Designing a nanobody against a Rathayibacter RadC-like JAB domain protein

How can a binder cover nonpolar surface without stranding the polar groups beside it away from water? That was the problem at this site on the RadC-like JAB domain-containing protein from Rathayibacter, where helices, strands and loops brought hydrophobic and charged side chains together.

Target sequence: MTTERHHPLDPPESDTMTTLDHAAPAPHLDTPLLNAPLLNDRELRERVSSLIGPAYRRALWPIFLDRDGVQLPILYPVDGLPVHPDEEKTERIVAILAKAVAHQDVGSIAFALERPGRAFLGATDRVLARHLAAACHRRAIPLRALLLVHDEGVRVVAATEYAAATT

Starting nanobody: QVKLQESGGGLVQPGESLTLSCAVSVRNAGFLIMGWYRQAPGKQREMVASIFGDLSPKYLDSVKGRFTVSRDNTKNTVKLQMNSLKPEDTAIYYCNAERIDWGGEYNYWGQGTQVTVSS

Here is the predicted structure of the unmutated complex.
């Protein structure tokens, strides 16, 4: 099947015609939807779909949640999701994110990996996911989830999809 | 390419106030964390005030209630209001900005501005 989504034209999965105060790609500002806890993977996926949409570029999106699962009002895409992941560079990124955890009431971080392509997690995606997860673990940052933002939308990535087969 | 330049330092008496300003050479440089550090002679550089995104600032305990950090989005500046200054606040004050970047250029420092509070 040829995907209809090689163009960055699709609206967010939210179908309300009214009153969300945020627009991609602006820094997120106060909206009533940000005050609701994201209690499960479906709600997290829907939030990411609403904020980022289907992929139109390569970017890493850290998503900060408080201890109740409420998204903090920070929208910060990191341009240039690498095609050749480098564990040292990934560690440096997570080290900067750890400063946020130390200075704020952050309970966990999720990452959305945005890149054009299919919903299939490729080898490069798996290496980057492993590097992100390992860096969070080394720094005692709770990793809430990894999500893949692809041509057709957003999906949650299970840890078994990128973990080494030693357990 | 990104440069940070501090201004507003000087010599003051205890109890007086100063406002430090940090000019950023590039608008919308995408900084995640901005703030102020200080270094007194013979001491390690320490964080004084930090802004993470749009969240409430964090402060070194010894300056809480006396110092206020803010961003001026219209002027592309970060300011540190220092009230009730004490001799132990004497230091070189540095503006700092950090962004996340796969290319490795993620941490920027200004040249520093001297603040001296006479004892």
């Amino acid at each position: 099947m040829t995907t209809e989504r090689h163009h960055p034209l699709d609206p967010p999965e939210s179908d309300t015609m009214t009153t969300l105060d945020h627009a991609a790609p602006a820094p997120h500002l106060d909206t009533p939807l940000l005050n609701a806890p994201l209690l499960n993977d479906r709600e997290l996926r829907e939030r990411v779909s609403s904020l980022i949409g289907p992929a139109y570029r390569r970017a890493l999106w850290p998503i900060f949640l408080d201890r109740d699962g409420v998204q903090l009002p920070i929208l910060y895409p990191v341009d240039g999701l690498p095609v050749h992941p480098d564990e040292e560079k990934t560690e440096r990124i997570v080290a900067i994110l750890a400063k946020a955890v130390a200075h704020q009431d952050v309970g966990s971080i999720a990452f959305a990996l945005e890149r054009p392509g299919r919903a299939f997690l490729g080898a490069t995606d798996r290496v980057l996911a492993r590097h992100l997860a390992a860096a969070c673990h080394r720094r005692a940052i709770p990793l809430r989830a990894l999500l893949l933002v692809h041509d057709e939308g957003v999906r949650v990535v299970a840890a078994t999809e990128y973990a080494a087969a030693t357990t | 390419q990104v440069k940070l330049q501090e201004s507003g330092g000087g010599l003051v008496q205890p109890g007086e106030s100063l406002t430090l300003s940090c000019a950023v050479s590039v608008r919308n440089a995408g900084f995640l964390i901005m703030g102020w550090y200080r270094q007194a002679p013979g001491k390690q550089r320490e964080m004084v005030a930090s802004i993470f995104g749009d969240l409430s600032p964090k402060y070194l305990d010894s300056v809480k209630g006396r110092f206020t950090v803010s961003r001026d989005n219209t002027k592309n500046t970060v300011k540190l209001q220092m009230n009730s200054l004490k001799p132990e606040d004497t230091a070189i004050y540095y503006c700092n900005a950090e962004r996340i970047d796969w290319g490795g250029e993620y941490n920027y420092w200004g040249q520093g501005t001297q603040v001296t509070v006479s004892s």

All structures and outcomes here were computed, not measured, with each design judged at its predicted interface. Numbering is sequential along each chain and follows no antibody scheme.

Initially, the binder's CDR1 loop met target Tyr76 and Lys99, CDR2 lay against target Ile74 and His103, and CDR3 reached target Val78 and Ile93. Each variant made substitutions in the running best binder, and these were carried forward only where stated.

Variant 1. Changing Trp102 to Val and Tyr106 to Leu in CDR3 was predicted to impair binding. The tryptophan had reached target Leu60, Val78, Pro82 and Leu128, whereas valine met only target Gly80, Leu81 and Lys89. Binder Leu106 kept the tyrosine's partners, so an underfilled pocket seemed the likelier cause, although backbone hydrogen bonds to target Tyr76 also disappeared.

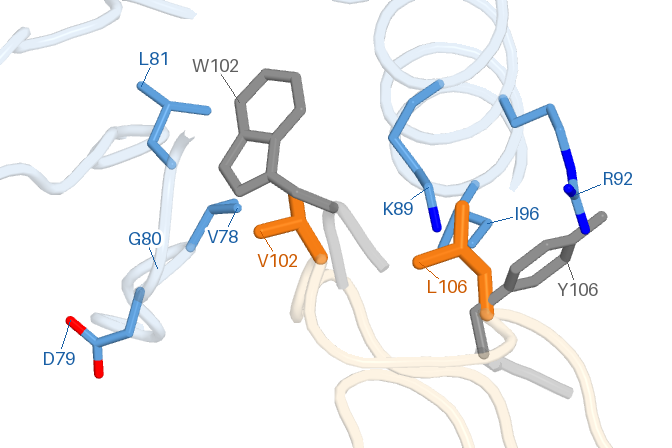
Trp102 to Val and Tyr106 to Leu near target Val78, Leu81 and Arg92, with old side chains gray, new ones orange and target residues blue. Dashes in these pictures mark polar contacts in a single prediction; the description keeps to bonds found in a majority of the models.

Variant 2. Gly30 to Asn in CDR1 and Lys58 to Ser in CDR2 were predicted to be tolerated. Asparagine added packing against target Tyr76, while serine exchanged lysine's packing against target His103 for hydrogen bonds to that residue's backbone and target Gln104. Such bonds may gain little over bonds to water.

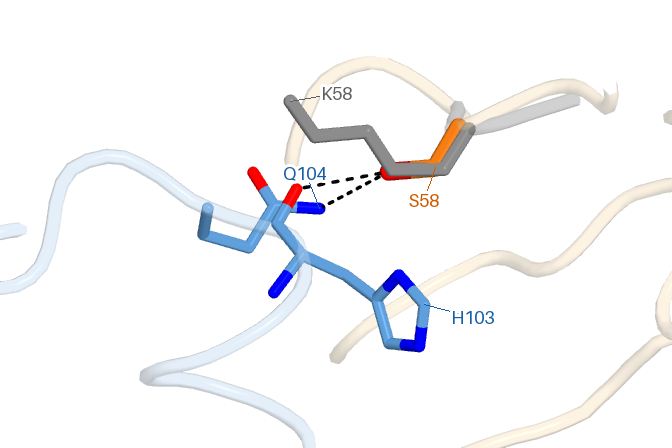
Lys58 to Ser beside target His103 and Gln104.

Variant 3. With Ser56 to Leu in CDR2 and Ile100 to Met in CDR3, the design ranked higher and became the running best. Leucine added packing against target Ile74 and Gln104. Methionine retained isoleucine's neighbors, including target Val78, Ile93 and Leu97, and also reached target Pro62. The extra nonpolar contact plausibly outweighed the loss of backbone hydrogen bonds to target Tyr76.

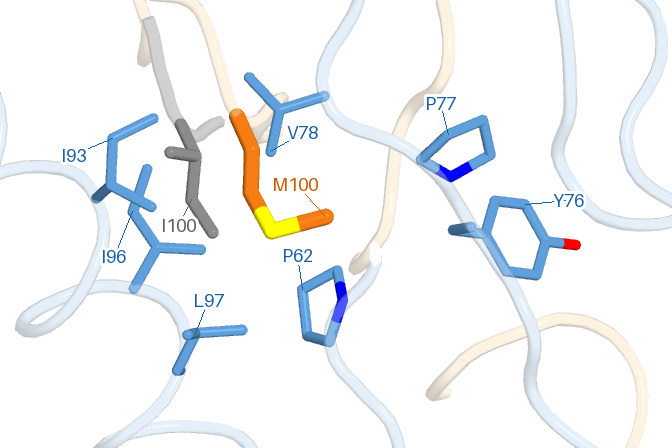
Ile100 to Met among target Pro62, Tyr76, Val78 and Ile93.

Variant 4. Leu56 to Val with Met100 to Leu left predicted binding about the same. Valine lost the side-chain packing but kept the backbone bond to target Gln104. Binder Leu100 held all of methionine's partners except target Tyr76, suggesting that this hydrophobic patch accepted different aliphatic shapes.

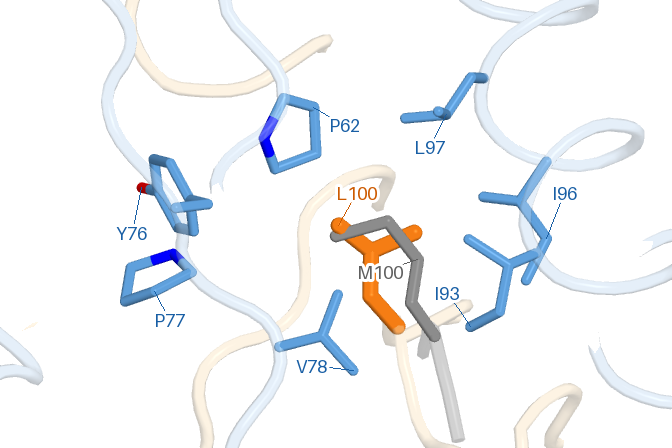
Met100 to Leu among target Pro62, Val78, Ile96 and Leu97.

Variant 5. Asn28 to Thr and Ala29 to Ser in CDR1, with Asp54 to Gly in CDR2, made no clear difference to the ranking. Threonine gave up asparagine's contacts with target Leu20, Asp21 and His22, which therefore may have contributed little. The other two positions at most grazed the target, before or after.

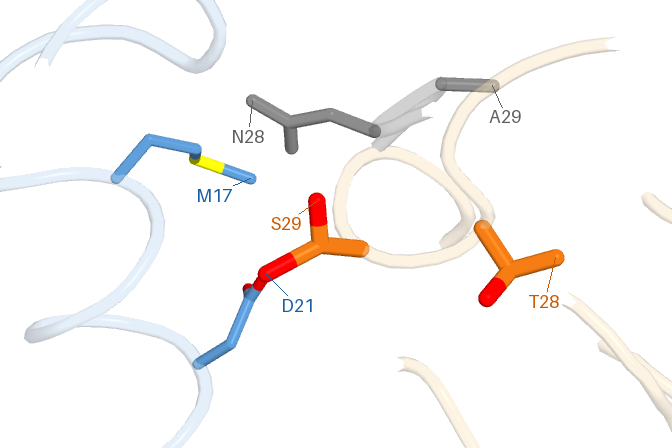
Asn28 to Thr and Ala29 to Ser near target Met17 and Asp21, with the old binder overlaid on the new pose.

Variant 6. Gly30 to Asp with Leu55 to Tyr brought a predicted gain, and both were carried forward. In CDR2, leucine had rested only against target Pro73, while tyrosine also covered target Leu72, Ile74 and Gln104. Aspartate found no stable partner, so the broad ring lying across this target loop was the more plausible contributor.

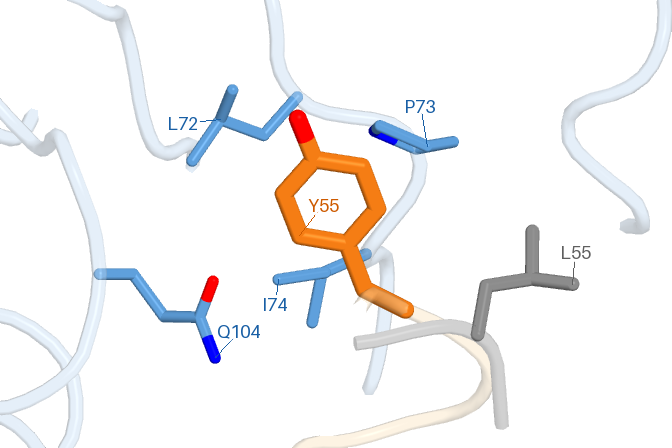
Leu55 to Tyr beside target Leu72, Pro73, Ile74 and Gln104.

Variant 7. After Phe31 to Lys in CDR1 and Lys58 to Phe, predicted binding was much weaker. Binder position 31 went from brushing target Tyr76 to brushing target Asp79, and position 58 stayed against target His103, which explained little. The pose shift may have mattered more, as binder Leu32 and Ile33 lost their packing against target Tyr76 and Lys99, respectively.

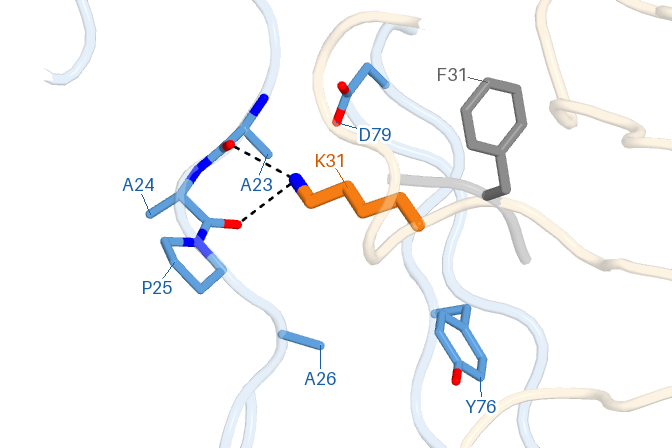
Phe31 to Lys near target Tyr76 and Asp79, with the old binder overlaid on the new pose.

Variant 8. Returning Asp30 to Gly while changing Phe31 to Met was predicted to be neutral. Unlike aspartate, glycine formed a backbone hydrogen bond with target Pro77, and methionine skimmed target Tyr76 as phenylalanine had. This edge of the interface appeared to allow some variation.

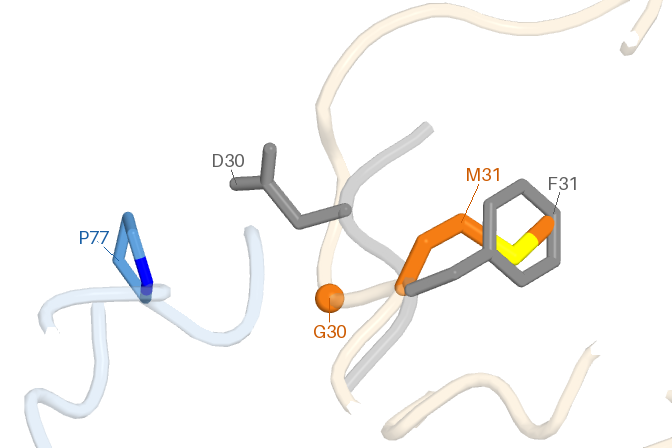
Asp30 to Gly and Phe31 to Met near target Pro77, with the old binder overlaid on the new pose.

Variant 9. Leu32 to Lys in CDR1 with Tyr55 to Gln ranked lower. Lysine preserved leucine's packing against target Tyr76 and bonded to the backbone of target Pro77, but glutamine scarcely reached target Pro73 and Ile74, which tyrosine had covered. Polar side chains probably suited these largely nonpolar surfaces less well.

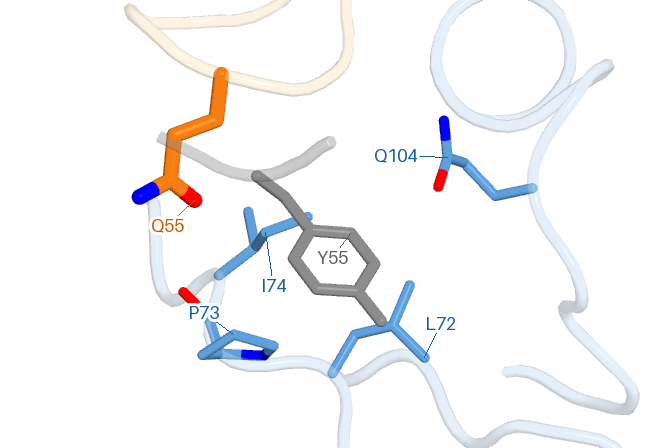
Tyr55 to Gln beside target Leu72, Pro73 and Ile74.

Variant 10. Met100 to Trp, Trp102 to Tyr and Gly104 to Gln, all in CDR3, were predicted to be severely damaging. No binding arrangement could be modelled with confidence, so the new contacts were unknown. Tryptophan may have been too bulky for methionine's place between target Pro62 and Ile96, but the substitutions could not be judged separately.

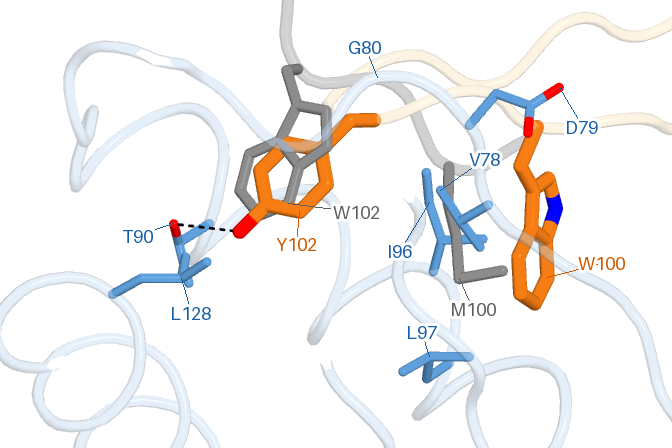
Met100 to Trp and Trp102 to Tyr with target Val78, Thr90, Ile96 and Leu128.

Variant 11. Phe52 to Leu and Gly53 to Ser in CDR2, with Gly104 to Asp, were predicted to improve binding, and all entered the running best. Phenylalanine had contacted target Ala100 and Gln104; leucine fitted among target Ile74, Ala100 and His103. Where the glycines had made only glancing contact, serine lay against target Ile74 and aspartate formed a salt bridge with target Arg92. Both closer fit and complementary charge could have helped.

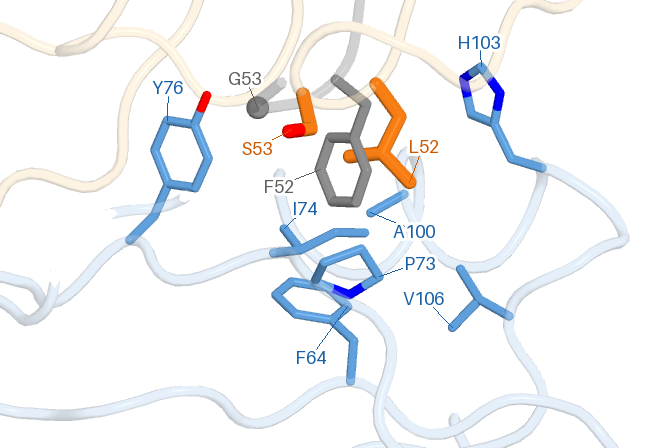
Phe52 to Leu and Gly53 to Ser near target Ile74, Ala100 and His103.

Variant 12. Phe31 to Ile with Trp102 to Phe gave a predicted loss. Binder position 31 lost the backbone hydrogen bond it had by then formed with target Tyr76. Binder Phe102 retained most of tryptophan's packing but missed target Thr90 and, having no ring NH, could not bond to the backbone of target Gly80. Either substitution could have been responsible.

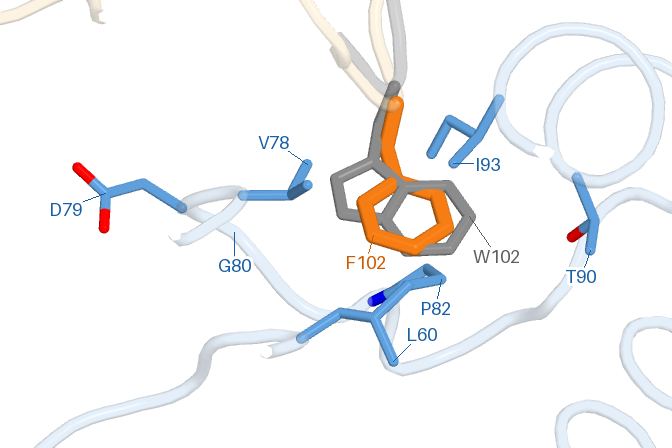
Trp102 to Phe among target Leu60, Gly80, Pro82 and Thr90.

Variant 13. Leu56 to Ile together with Glu98 to Ile in CDR3 was predicted to be damaging. Binder position 56 moved from target His103 and Asp105 to target Pro73, Ile74 and Gln104. Glutamate's salt bridge to target Lys99 vanished, and binder Ile98 found no lasting contact, so the missing charge pair was a reasonable suspect.

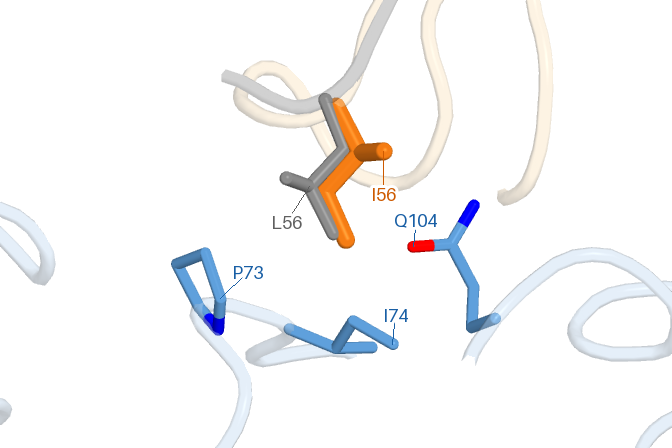
Leu56 to Ile near target Pro73, Ile74 and Gln104, with the old binder overlaid on the new pose.

Variant 14. Combining Leu56 to Gly with Trp102 to Phe weakened predicted binding. Glycine lost leucine's backbone bond to target His103 and its packing against target Asp105. Phenylalanine again lacked the bond to target Gly80, and missed target Thr90 and Leu128. The repetition suggested a preference for tryptophan, though it was never replaced alone.

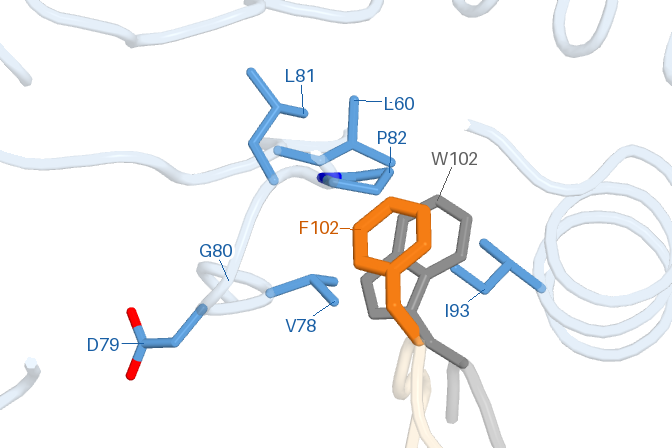
Trp102 to Phe among target Leu60, Val78, Gly80 and Leu81.

Variant 15. The design with Ala29 to Ile and Lys58 to Gln ranked far lower. Isoleucine lost alanine's faint contact with target Tyr76. Lysine had lain against target Ala102 and His103, whereas glutamine bonded to their backbones and those of target Lys99 and Ala100. These bonds apparently could not offset a shift that pulled binder Leu32 off target Phe64 and Tyr76, and binder Ile33 off target Lys99.

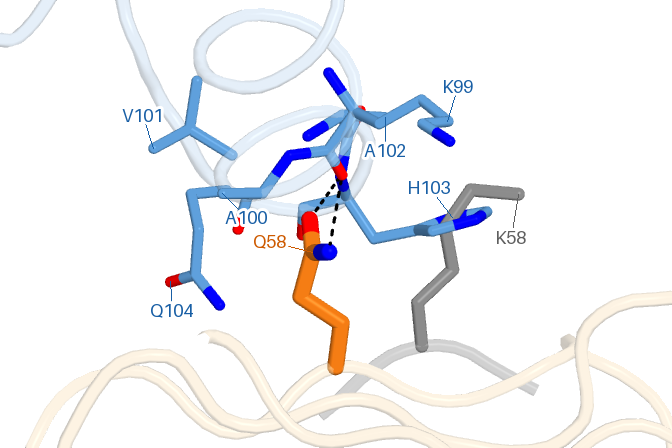
Lys58 to Gln beside target Lys99, Ala100, Ala102 and His103.

Variant 16. Ser50 to Asp, Leu52 to Gln and Leu56 to Lys, all in CDR2, produced a large predicted loss. Aspartate dropped serine's hydrogen bond to target His103, glutamine traded leucine's packing for a bond to the backbone of target Ala100, and lysine met target Gln104 instead of His103 and Asp105. Together they probably made the loop too polar for this patch.

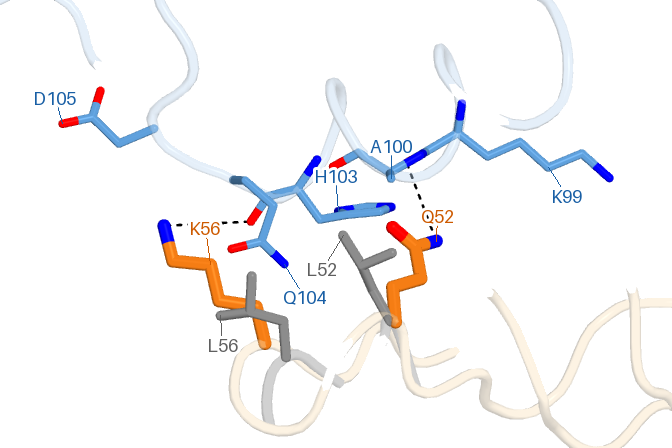
Leu52 to Gln and Leu56 to Lys near target Ala100, His103 and Gln104, with the old binder overlaid on the new pose.

The best design overall was variant 11, which ranked far above the start and had a confidently predicted interface. It carried Gly30 to Asp, Phe52 to Leu, Gly53 to Ser, Leu55 to Tyr, Ser56 to Leu, Ile100 to Met and Gly104 to Asp.

Final nanobody: QVKLQESGGGLVQPGESLTLSCAVSVRNADFLIMGWYRQAPGKQREMVASILSDYLPKYLDSVKGRFTVSRDNTKNTVKLQMNSLKPEDTAIYYCNAERMDWGDEYNYWGQGTQVTVSS

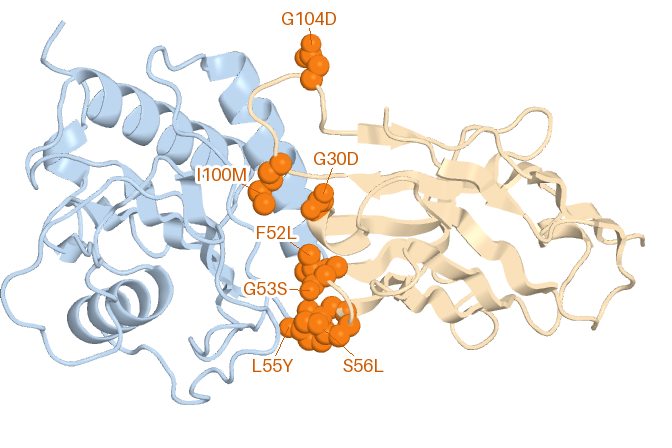
The whole final complex, with the target pale blue, the binder pale orange and side chains that differ from the start as orange spheres.

Because substitutions always came in groups, the needs of single positions remain inferences. The predictions favored a hydrophobic center in the binder's CDR3: methionine or leucine at 100 against target Pro62, Ile93 and Leu97, and tryptophan at 102 to fill the adjoining pocket and bond to target Gly80. Around it, they favored acidic binder residues at 98 and 104, facing target Lys99 and Arg92. Further support came from binder Leu52, Tyr55 and Leu56 across the surface from target Pro73 and Ile74 to His103, and from nonpolar binder Leu32 and Ile33 against target Tyr76 and Lys99.

The predictions disfavored designs that shrank binder Trp102, removed binder Glu98, or put polar side chains at binder positions 32, 52 or 55. Extra hydrogen bonds at the rim were no assurance of stronger predicted binding, particularly when nonpolar packing was lost elsewhere.